Client: The target is the ubiquinol-cytochrome c reductase iron-sulfur subunit from Azospira restricta.

Target sequence: MASRQARTIAWQGRPVWILRRSDAELAALAADDGRVADPASLQSVQAPYARNPYRSLRPELFVAIGLCTHQGCVPARSGGHLLCSCHTAKYDLAGRVFSGGPAPRNLTIPAYRLADESRLVIGEDA

Starting binder sequence: GYRKVVLDLNEEGPEYNIDGEIYILYENAIEVKDKDGNYTEYFKDAPEYEKLLKIVEEEIKKQ

In silico complex, binder last:
């Protein structure tokens, strides 16, 4: 259970990811601020409580729709980032898209809430 | 509102290797690692669930 670092849920015909992030991975996000196209997610789609530097309700638990914002391919974790190989779009572990690639926005964060310490509800606002 | 799913972040379940795919049985969901290596969880209300449950149940009968 602590070893479950990544889960994918089939939800409304789309993959929703639940990713656990280590302290080192969280610390690395700030280093990417100058390399991502929308660092504050001002031009991206997310539930309002996820408009923060970690794009999540809790920093260690990242919830996102796992579809590249370019053409909907499914990115994969690669080298501490998320890589969409269809047209080479790259995202950090908050789903923020790196500058210079074809994807126009950060990964979408769906509505979700924490029912308690161990239960997550996808499709309902916090 | 929208359809929702409730998942337990700490739940574990038995695993079955069936024709090159790995199935993990949870209380309200089945997780499948397909032949491409992708893991997906299908909850009881997913259209895939009944088919996946039958696959696991048939494997249990063989063991």
């Amino acid at each position: 259970m602590a070893s479950r670092q990544a889960r994918t849920i089939a939800w409304q015909g789309r993959p929703v990811w639940i990713l656990r992030r280590s302290d080192a991975e969280l610390a690395a996000l700030a280093a990417d601020d100058g390399r991502v196209a929308d660092p504050a997610s001002l031009q991206s789609v997310q539930a309002p409580y996820a408009r923060n530097p970690y794009r999540s309700l809790r920093p260690e638990l990242f919830v996102a729709i796992g579809l590249c914002t370019h053409q909907g391919c499914v990115p994969a974790r690669s080298g501490g980032h998320l890589l969409c190989s269809c047209h080479t779009a790259k995202y950090d572990l908050a789903g923020r898209v790196f500058s210079g690639g074809p994807a126009p926005r950060n990964l979408t964060i769906p509505a979700y809430r924490l029912a308690d310490e161990s239960r997550l509800v996808i499709g309902e606002d916090a | 509102g929208y359809r929702k799913v409730v998942l337990d972040l700490n739940e574990e379940g038995p695993e079955y290797n069936i024709d090159g795919e790995i199935y993990i049985l949870y209380e309200n969901a089945i997780e499948v690692k397909d032949k491409d290596g992708n893991y997906t969880e299908y909850f009881k209300d997913a259209p895939e669930y009944e088919k996946l449950l039958k696959i696991v149940e048939e494997e249990i009968k063989k063991q």

Consultant: All structures and binding outcomes here are computed, not measured.

Client: Does Glu21Lys in the binder compromise binding relative to the starting design?

Consultant: No, predicted binding is about the same. Neither side chain holds a steady contact with the target, which probably explains why the charge reversal matters little. Elsewhere, binder Glu31 loses its salt bridge to target Arg4. The starting design remains the parent, the one we edit next.

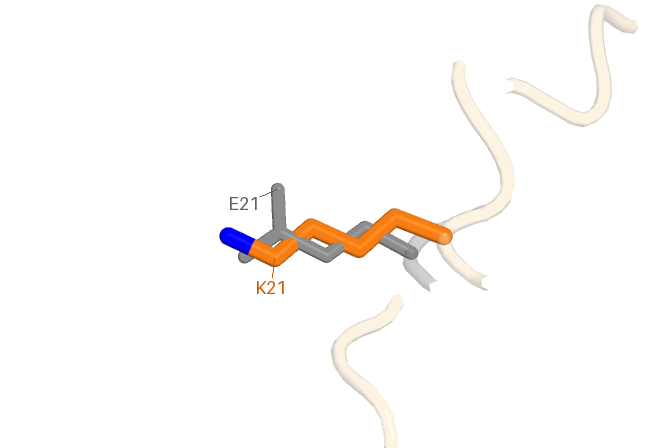
Glu21Lys, with no target residue near enough to draw; close-ups show old side chains in gray, new ones in orange and target residues in blue. These views use one predicted model apiece and draw its polar contacts as dashes; a bond that most other predictions lack is treated as absent in the text.

Client: Consider Asp8Glu, Leu9Asp, Asn10His and Glu31Asp together. Do they raise, lower or preserve binding?

Consultant: They lower predicted binding, and the candidate has no reliable pose. In the parent, Leu9 rests against target Ser118 and shares a backbone hydrogen bond with it. Swapping that hydrophobic side chain for a charge may be costly, but any of the edits could be responsible.

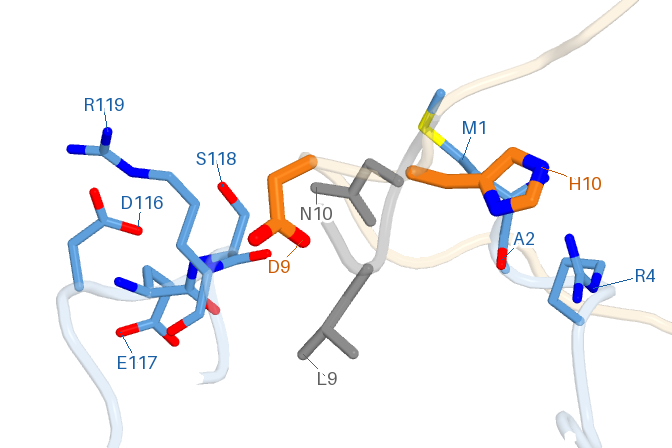
Leu9Asp and Asn10His overlaid on the parent's pose, near target Met1, Ser118 and Arg119.

Client: Is a candidate with Arg3Lys, Lys4Leu, Leu7Arg and Asp8Thr worth synthesizing if my goal is tighter predicted binding?

Consultant: No, it is predicted to bind worse, and its placement is uncertain. Lys4Leu removes the charge that pairs with target Glu124, while Leu7Arg puts a charge where leucine nestles against target Ile9, Ile18 and Leu120. Both are plausible liabilities, though neither is tested alone.

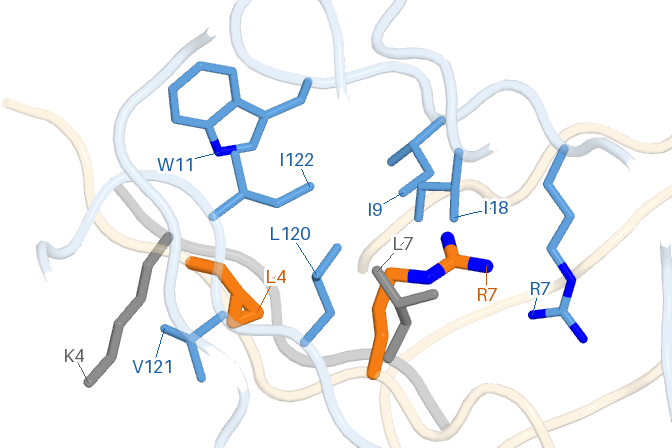
Leu7Arg and Lys4Leu, with target Ile9, Ile18, Leu120 and Val121.

Client: Glu12Gln with Tyr42Asn: keep or toss, binding-wise?

Consultant: Keep; predicted binding improves, making this the new parent. Binder position 12 lets go of target Met1, and position 42 trades packing on target Ala10 for glancing contact with target Ala6 and Arg77. The binder also shifts, giving its Leu9 a backbone hydrogen bond to target Met1 and packing against target Leu61. The benefit may come from that repositioning, since the edited residues themselves gain little.

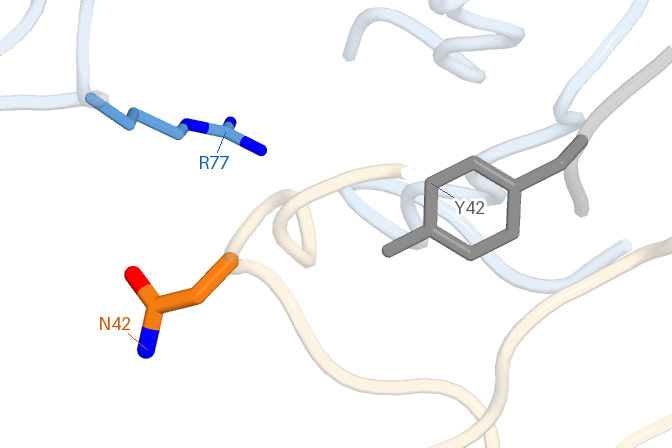
Tyr42Asn near target Arg77, with the old binder overlaid on the new pose.

Client: How would Leu9Phe change the interaction with the target?

Consultant: It is predicted to weaken it sharply, leaving no dependable pose. The binder's Leu9 sits in a loop against target Met1, Leu61, Ser118 and Leu120. Phenylalanine is also hydrophobic, but its rigid ring may not suit the way this particular parent sits.

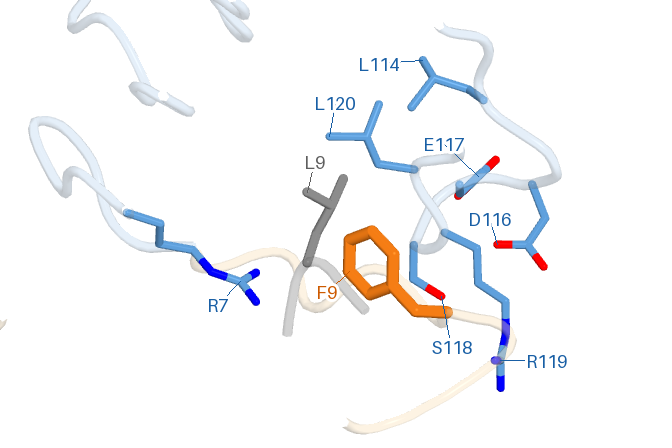
Leu9Phe overlaid on the parent's pose, near target Arg7, Ser118 and Leu120.

Client: Classify the effect of Asp8Ser on binding as increased, decreased or unchanged.

Consultant: Greatly decreased in the prediction, with no settled pose. Binder Asp8 hydrogen-bonds to target Arg7 through backbone, which doesn't explain the loss. Its negative charge may be useful near the target's arginines.

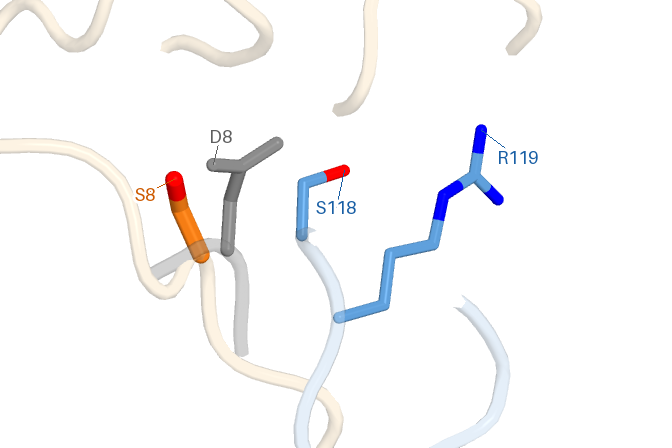
Asp8Ser beside target Ser118 and Arg119.

Client: Do Gly1Met and Leu7Ile compromise binding relative to the parent?

Consultant: Yes, severely, according to the prediction, and no clear pose emerges. Binder Gly1 makes a backbone hydrogen bond to target Glu124, and binder Leu7 leans on target Ile9 while pairing backbones with target Leu120. Isoleucine branches closer to the backbone and may fit poorly, though the new methionine could also be the cause.

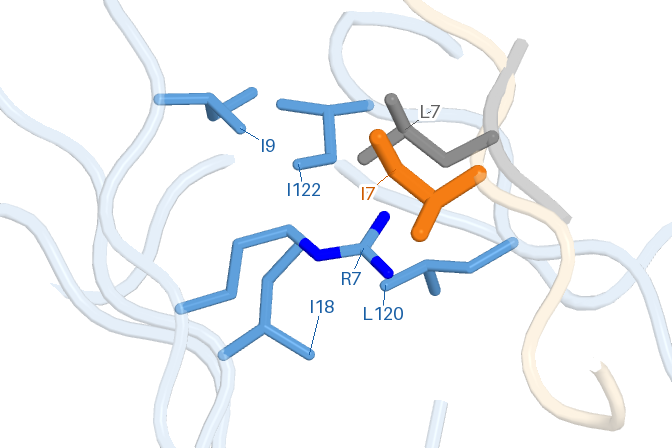
Leu7Ile among target Ile9, Ile18, Leu120 and Ile122.

Client: Consider Leu7Tyr with Lys44Glu. Do they raise, lower or preserve binding?

Consultant: They lower modelled binding. Binder Tyr7 retains leucine's contacts, adds packing on target Arg7 and Ile18, and hydrogen-bonds to that arginine. However, binder Asp8 and Tyr26 lose their hydrogen bonds to the same arginine, and position 44 loses its backbone bond to target Thr8. The new contacts apparently fail to repay those displaced.

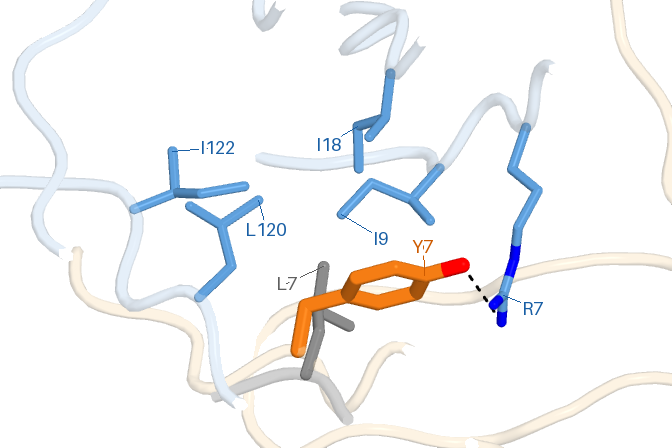
Leu7Tyr with target Arg7, Ile9 and Ile18.

Client: Is the Leu7Asp and Ala46Ile candidate worth making if I want higher predicted affinity?

Consultant: No, it is expected to bind much worse, and it cannot be placed with confidence. Aspartate brings a charge against hydrophobic target Ile9, while isoleucine adds bulk where binder Ala46 meets target Ala10. Either could spoil the fit.

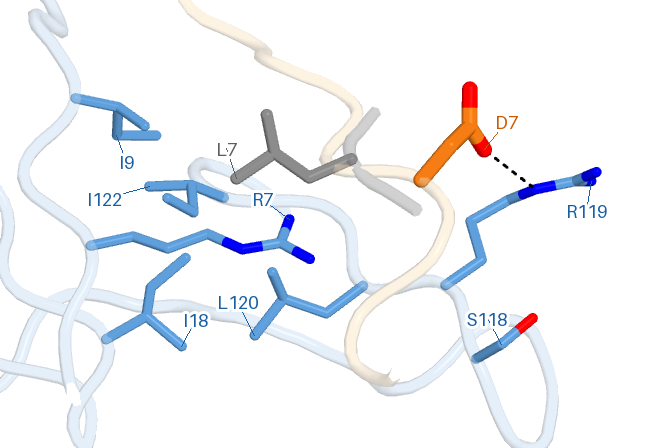
Leu7Asp near target Ile9, Ile18 and Leu120.

Client: Arg3Ser, Leu9Phe, Glu41Tyr and Asn42Tyr as a set: keep or toss?

Consultant: Keep; binding is predicted to improve, so this becomes the parent. The pose shifts again. Binder Tyr41 gives up glutamate's salt bridge to target Arg4, but pairs backbones with target Thr8 and Ala10 and lies against target Ile9. The restored Tyr42 covers target Ala10, while binder Ser3 only brushes the region around target Trp11.

Binder Phe9 now settles against target Leu61, Ser118 and Leu120. The same edit fared badly alone, so its effect seems to depend on its companions or the pose. No single edit can take the credit.

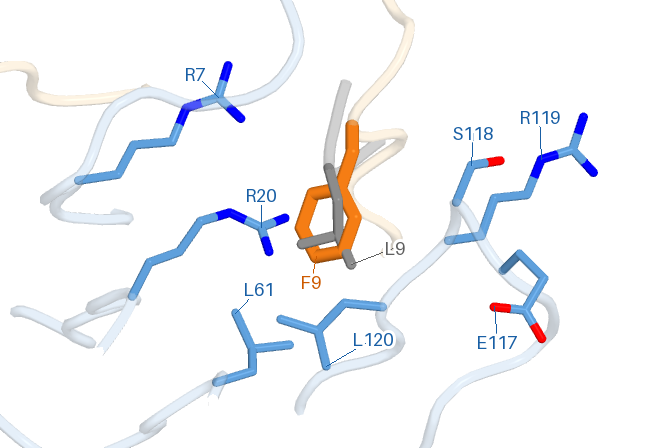
Leu9Phe with target Leu61, Ser118 and Leu120.

Client: How would Tyr39Met and Phe43Met change the interaction?

Consultant: They are expected to weaken it. Binder Met39 keeps the backbone bond to target Thr8 but touches target Ser3 instead of Arg4 and Arg7. Binder Met43 loses the contact with target Ile9, and binder Glu31 loses its salt bridge. Aromatic rings lie well against arginines, so losing Tyr39 may matter, though the edits aren't separated.

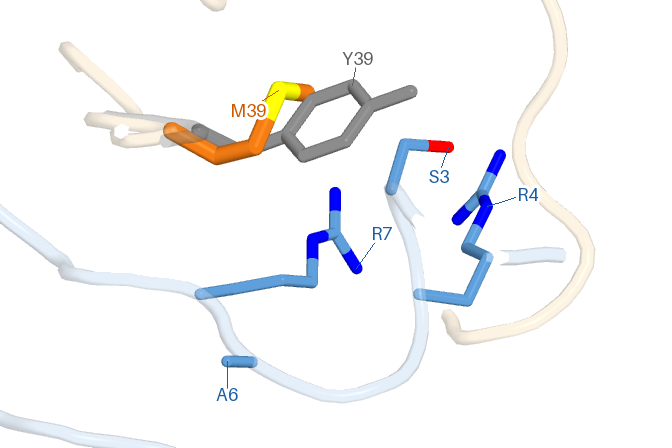
Tyr39Met near target Ser3, Arg4 and Arg7.

Client: Is binding increased, decreased or unchanged by Phe9Lys?

Consultant: Decreased, by a wide predicted margin, with no trustworthy pose. Lysine replaces the ring covering target Leu61 and Leu120, and burying a charge against those leucines is probably expensive.

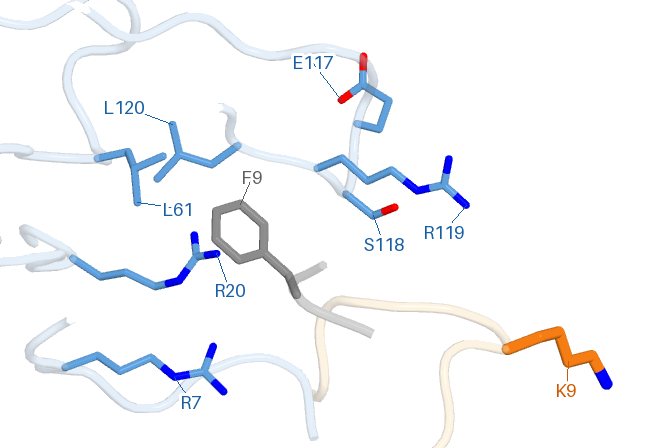
Phe9Lys overlaid on the parent's pose, near target Arg20, Leu61 and Leu120.

Client: Do Val5Tyr and Asp8Gln compromise binding?

Consultant: Yes, predicted binding falls steeply and the pose becomes uncertain. Binder Val5 tucks against target Trp11 and Ile122, where tyrosine may be too large. Glutamine also removes the negative charge beside target Arg119, so both edits are suspects.

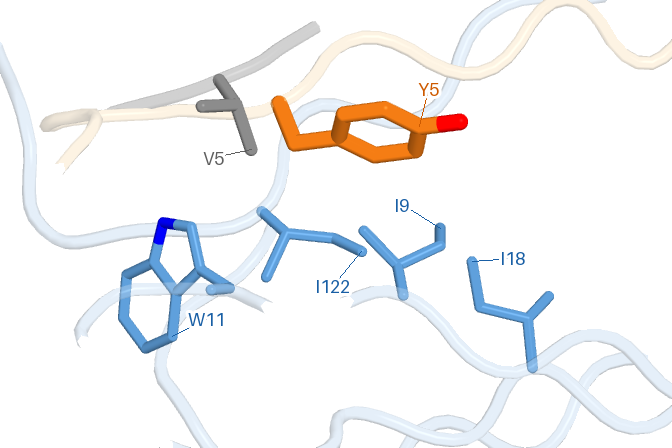
Val5Tyr among target Ile9, Trp11 and Ile122.

Client: Consider Ser3Gln. Does it raise, lower or preserve binding?

Consultant: It lowers predicted binding drastically, with no convincing pose. Binder Ser3 only grazes target Trp11, Gln12, Ile122 and Gly123, and earlier parents carry the larger arginine here. Neither contacts nor size alone explain this result.

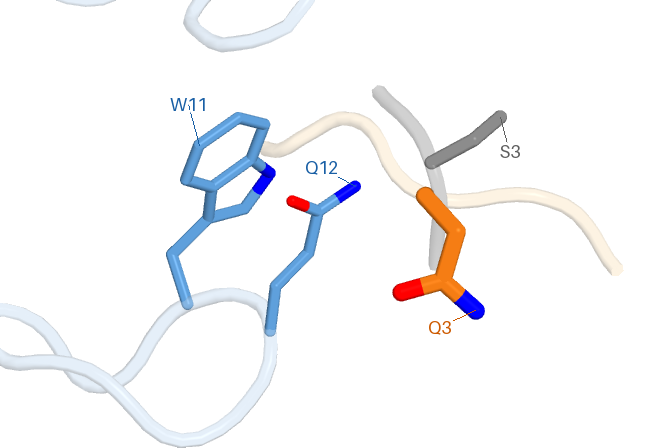
Ser3Gln beside target Trp11 and Gln12.

Client: Is Ser3Pro with Tyr39Gln worth synthesizing if I am after tighter predicted binding?

Consultant: No, its computed binding is far worse. Binder Pro3 gains a backbone hydrogen bond to target Trp11 as binder Tyr2 loses one. Binder Gln39 still bonds to target Thr8 but no longer lies against target Arg4 and Arg7, and binder Glu31 again loses its salt bridge. That echoes Tyr39Met, although proline may contribute too.

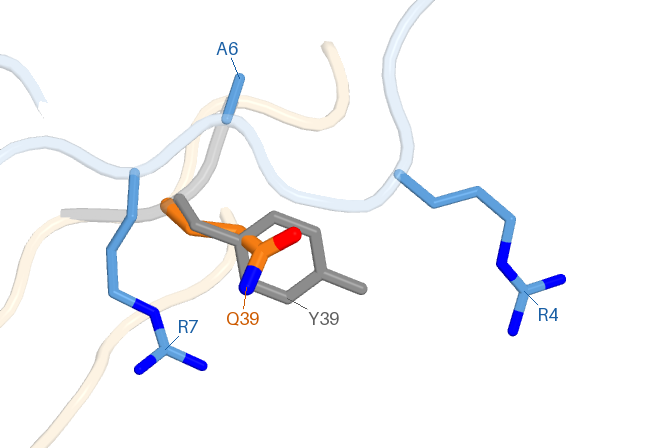
Tyr39Gln near target Arg4, Ala6 and Arg7.

Client: Val5Met, Leu7Gln, Tyr41Arg and Phe43Gly: keep or toss?

Consultant: Toss; modelled binding is much worse, without a credible pose. Binder Leu7, Tyr41 and Phe43 all touch target Ile9, and their replacements are polar, charged or without a side chain. Together with a longer residue against target Trp11, this probably disrupts the hydrophobic center of the interface.

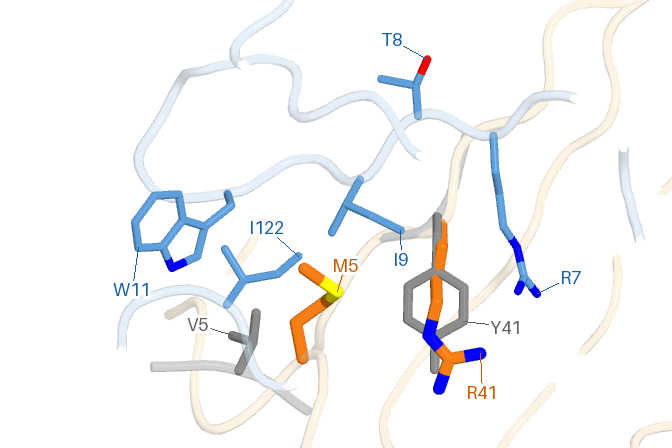
Val5Met and Tyr41Arg overlaid on the parent's pose, near target Thr8, Ile9 and Trp11.

Client: How would Leu7Ala with Phe9Leu change the interaction?

Consultant: It is expected to weaken it greatly, and no firm pose is found. Both edits shrink hydrophobic side chains, one facing target Arg7 and Ile9, the other target Leu61 and Leu120. Earlier parents accommodate leucine at position 9, so alanine is the likelier culprit, though context matters here.

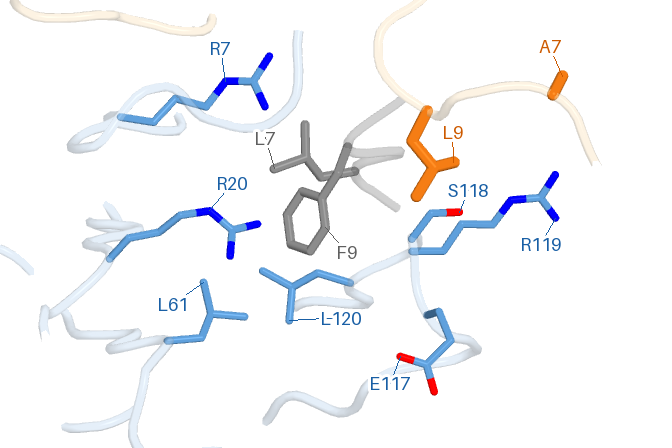
Phe9Leu and Leu7Ala overlaid on the parent's pose, near target Arg7, Leu61 and Leu120.

Client: Classify the effect of Phe43Tyr as increased, decreased or unchanged.

Consultant: Increased in the prediction, so this is the new parent. Phenylalanine touches target Ile9, whereas tyrosine has no lasting target contact, suggesting an indirect benefit. Binder Val5 moves its packing from target Ile122 to Ile9, binder Ser3 takes over Tyr2's backbone bond to target Trp11, and binder Asp8 gains a hydrogen bond to target Ser118.

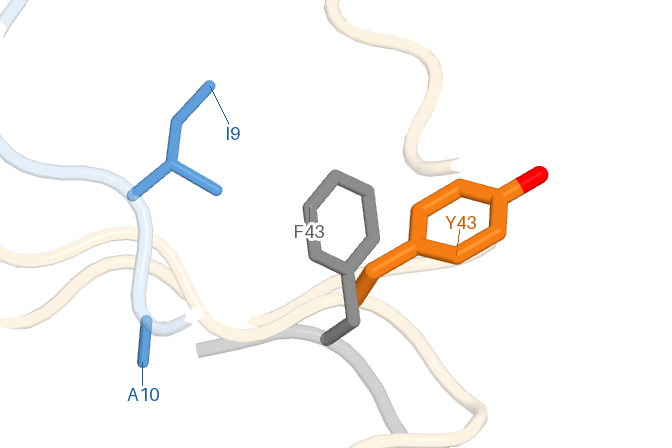
Phe43Tyr near target Ile9 and Ala10.

Client: Does Val5Leu compromise binding relative to the parent?

Consultant: Yes, the predicted loss is large. Leucine keeps valine's contacts and adds packing on target Ile122. Yet binder Ser3 and Asp8 lose their hydrogen bonds to target Trp11 and Ser118, and binder Phe9 leaves target Ile18. The extra bulk may push the strand out of place.

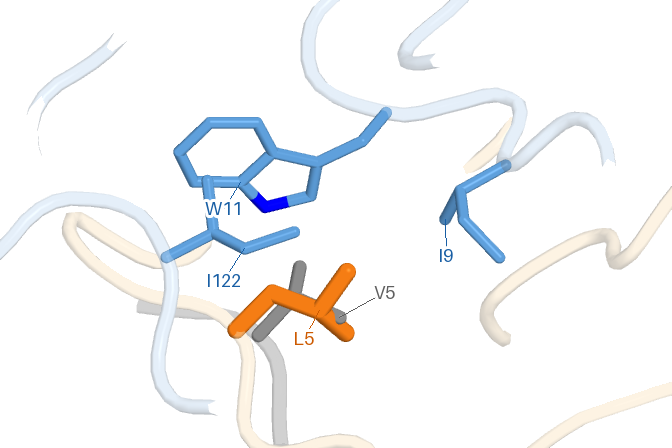
Val5Leu against target Ile9, Trp11 and Ile122.

Client: Which design is best overall?

Consultant: The Phe43Tyr candidate, which also carries Arg3Ser, Leu9Phe, Glu12Gln and Glu41Tyr, with position 42 back to its original tyrosine. It has a confident modelled interface and is predicted to bind far better than the start.

Final binder sequence: GYSKVVLDFNEQGPEYNIDGEIYILYENAIEVKDKDGNYTYYYKDAPEYEKLLKIVEEEIKKQ

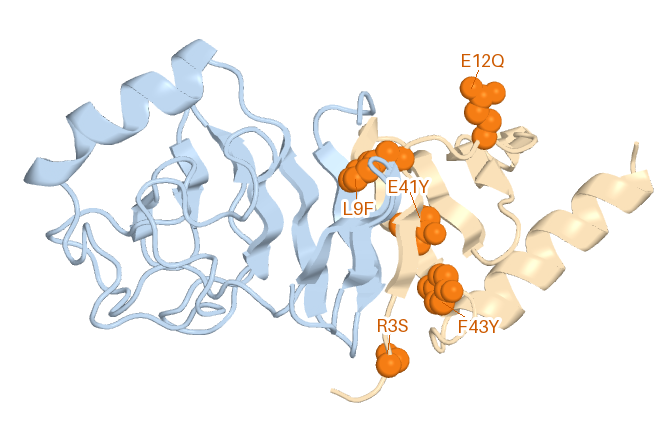
The final complex, with the target pale blue, the binder pale orange and side chains that differ from the start as orange spheres.

Client: What does this target want from a binder?

Consultant: The predictions favor backbone pairing along two target strands: binder positions 5, 7 and 9 with target Ile122, Leu120 and Ser118, and binder positions 39 and 41 with target Thr8 and Ala10.

They also favor closely fitted hydrophobic side chains: compact valine at 5 against target Ile9 and Trp11, leucine at 7 against target Ile9, and phenylalanine or leucine at 9, depending on the pose, against target Leu61 and Leu120. Aspartate is preferred at 8, serine over glutamine at 3, and tyrosine over phenylalanine at 43. With less direct evidence, tyrosines suit 39, 41 and 42, while binder Lys4 and Glu31 complement target Glu124 and the Arg4 and Arg7 pair, respectively.

The predictions argue against extra bulk at 5, charge at 7 or 9, and removing the aspartate at 8 or the ring at 39. They also caution against adding a local contact at the expense of neighboring hydrogen bonds.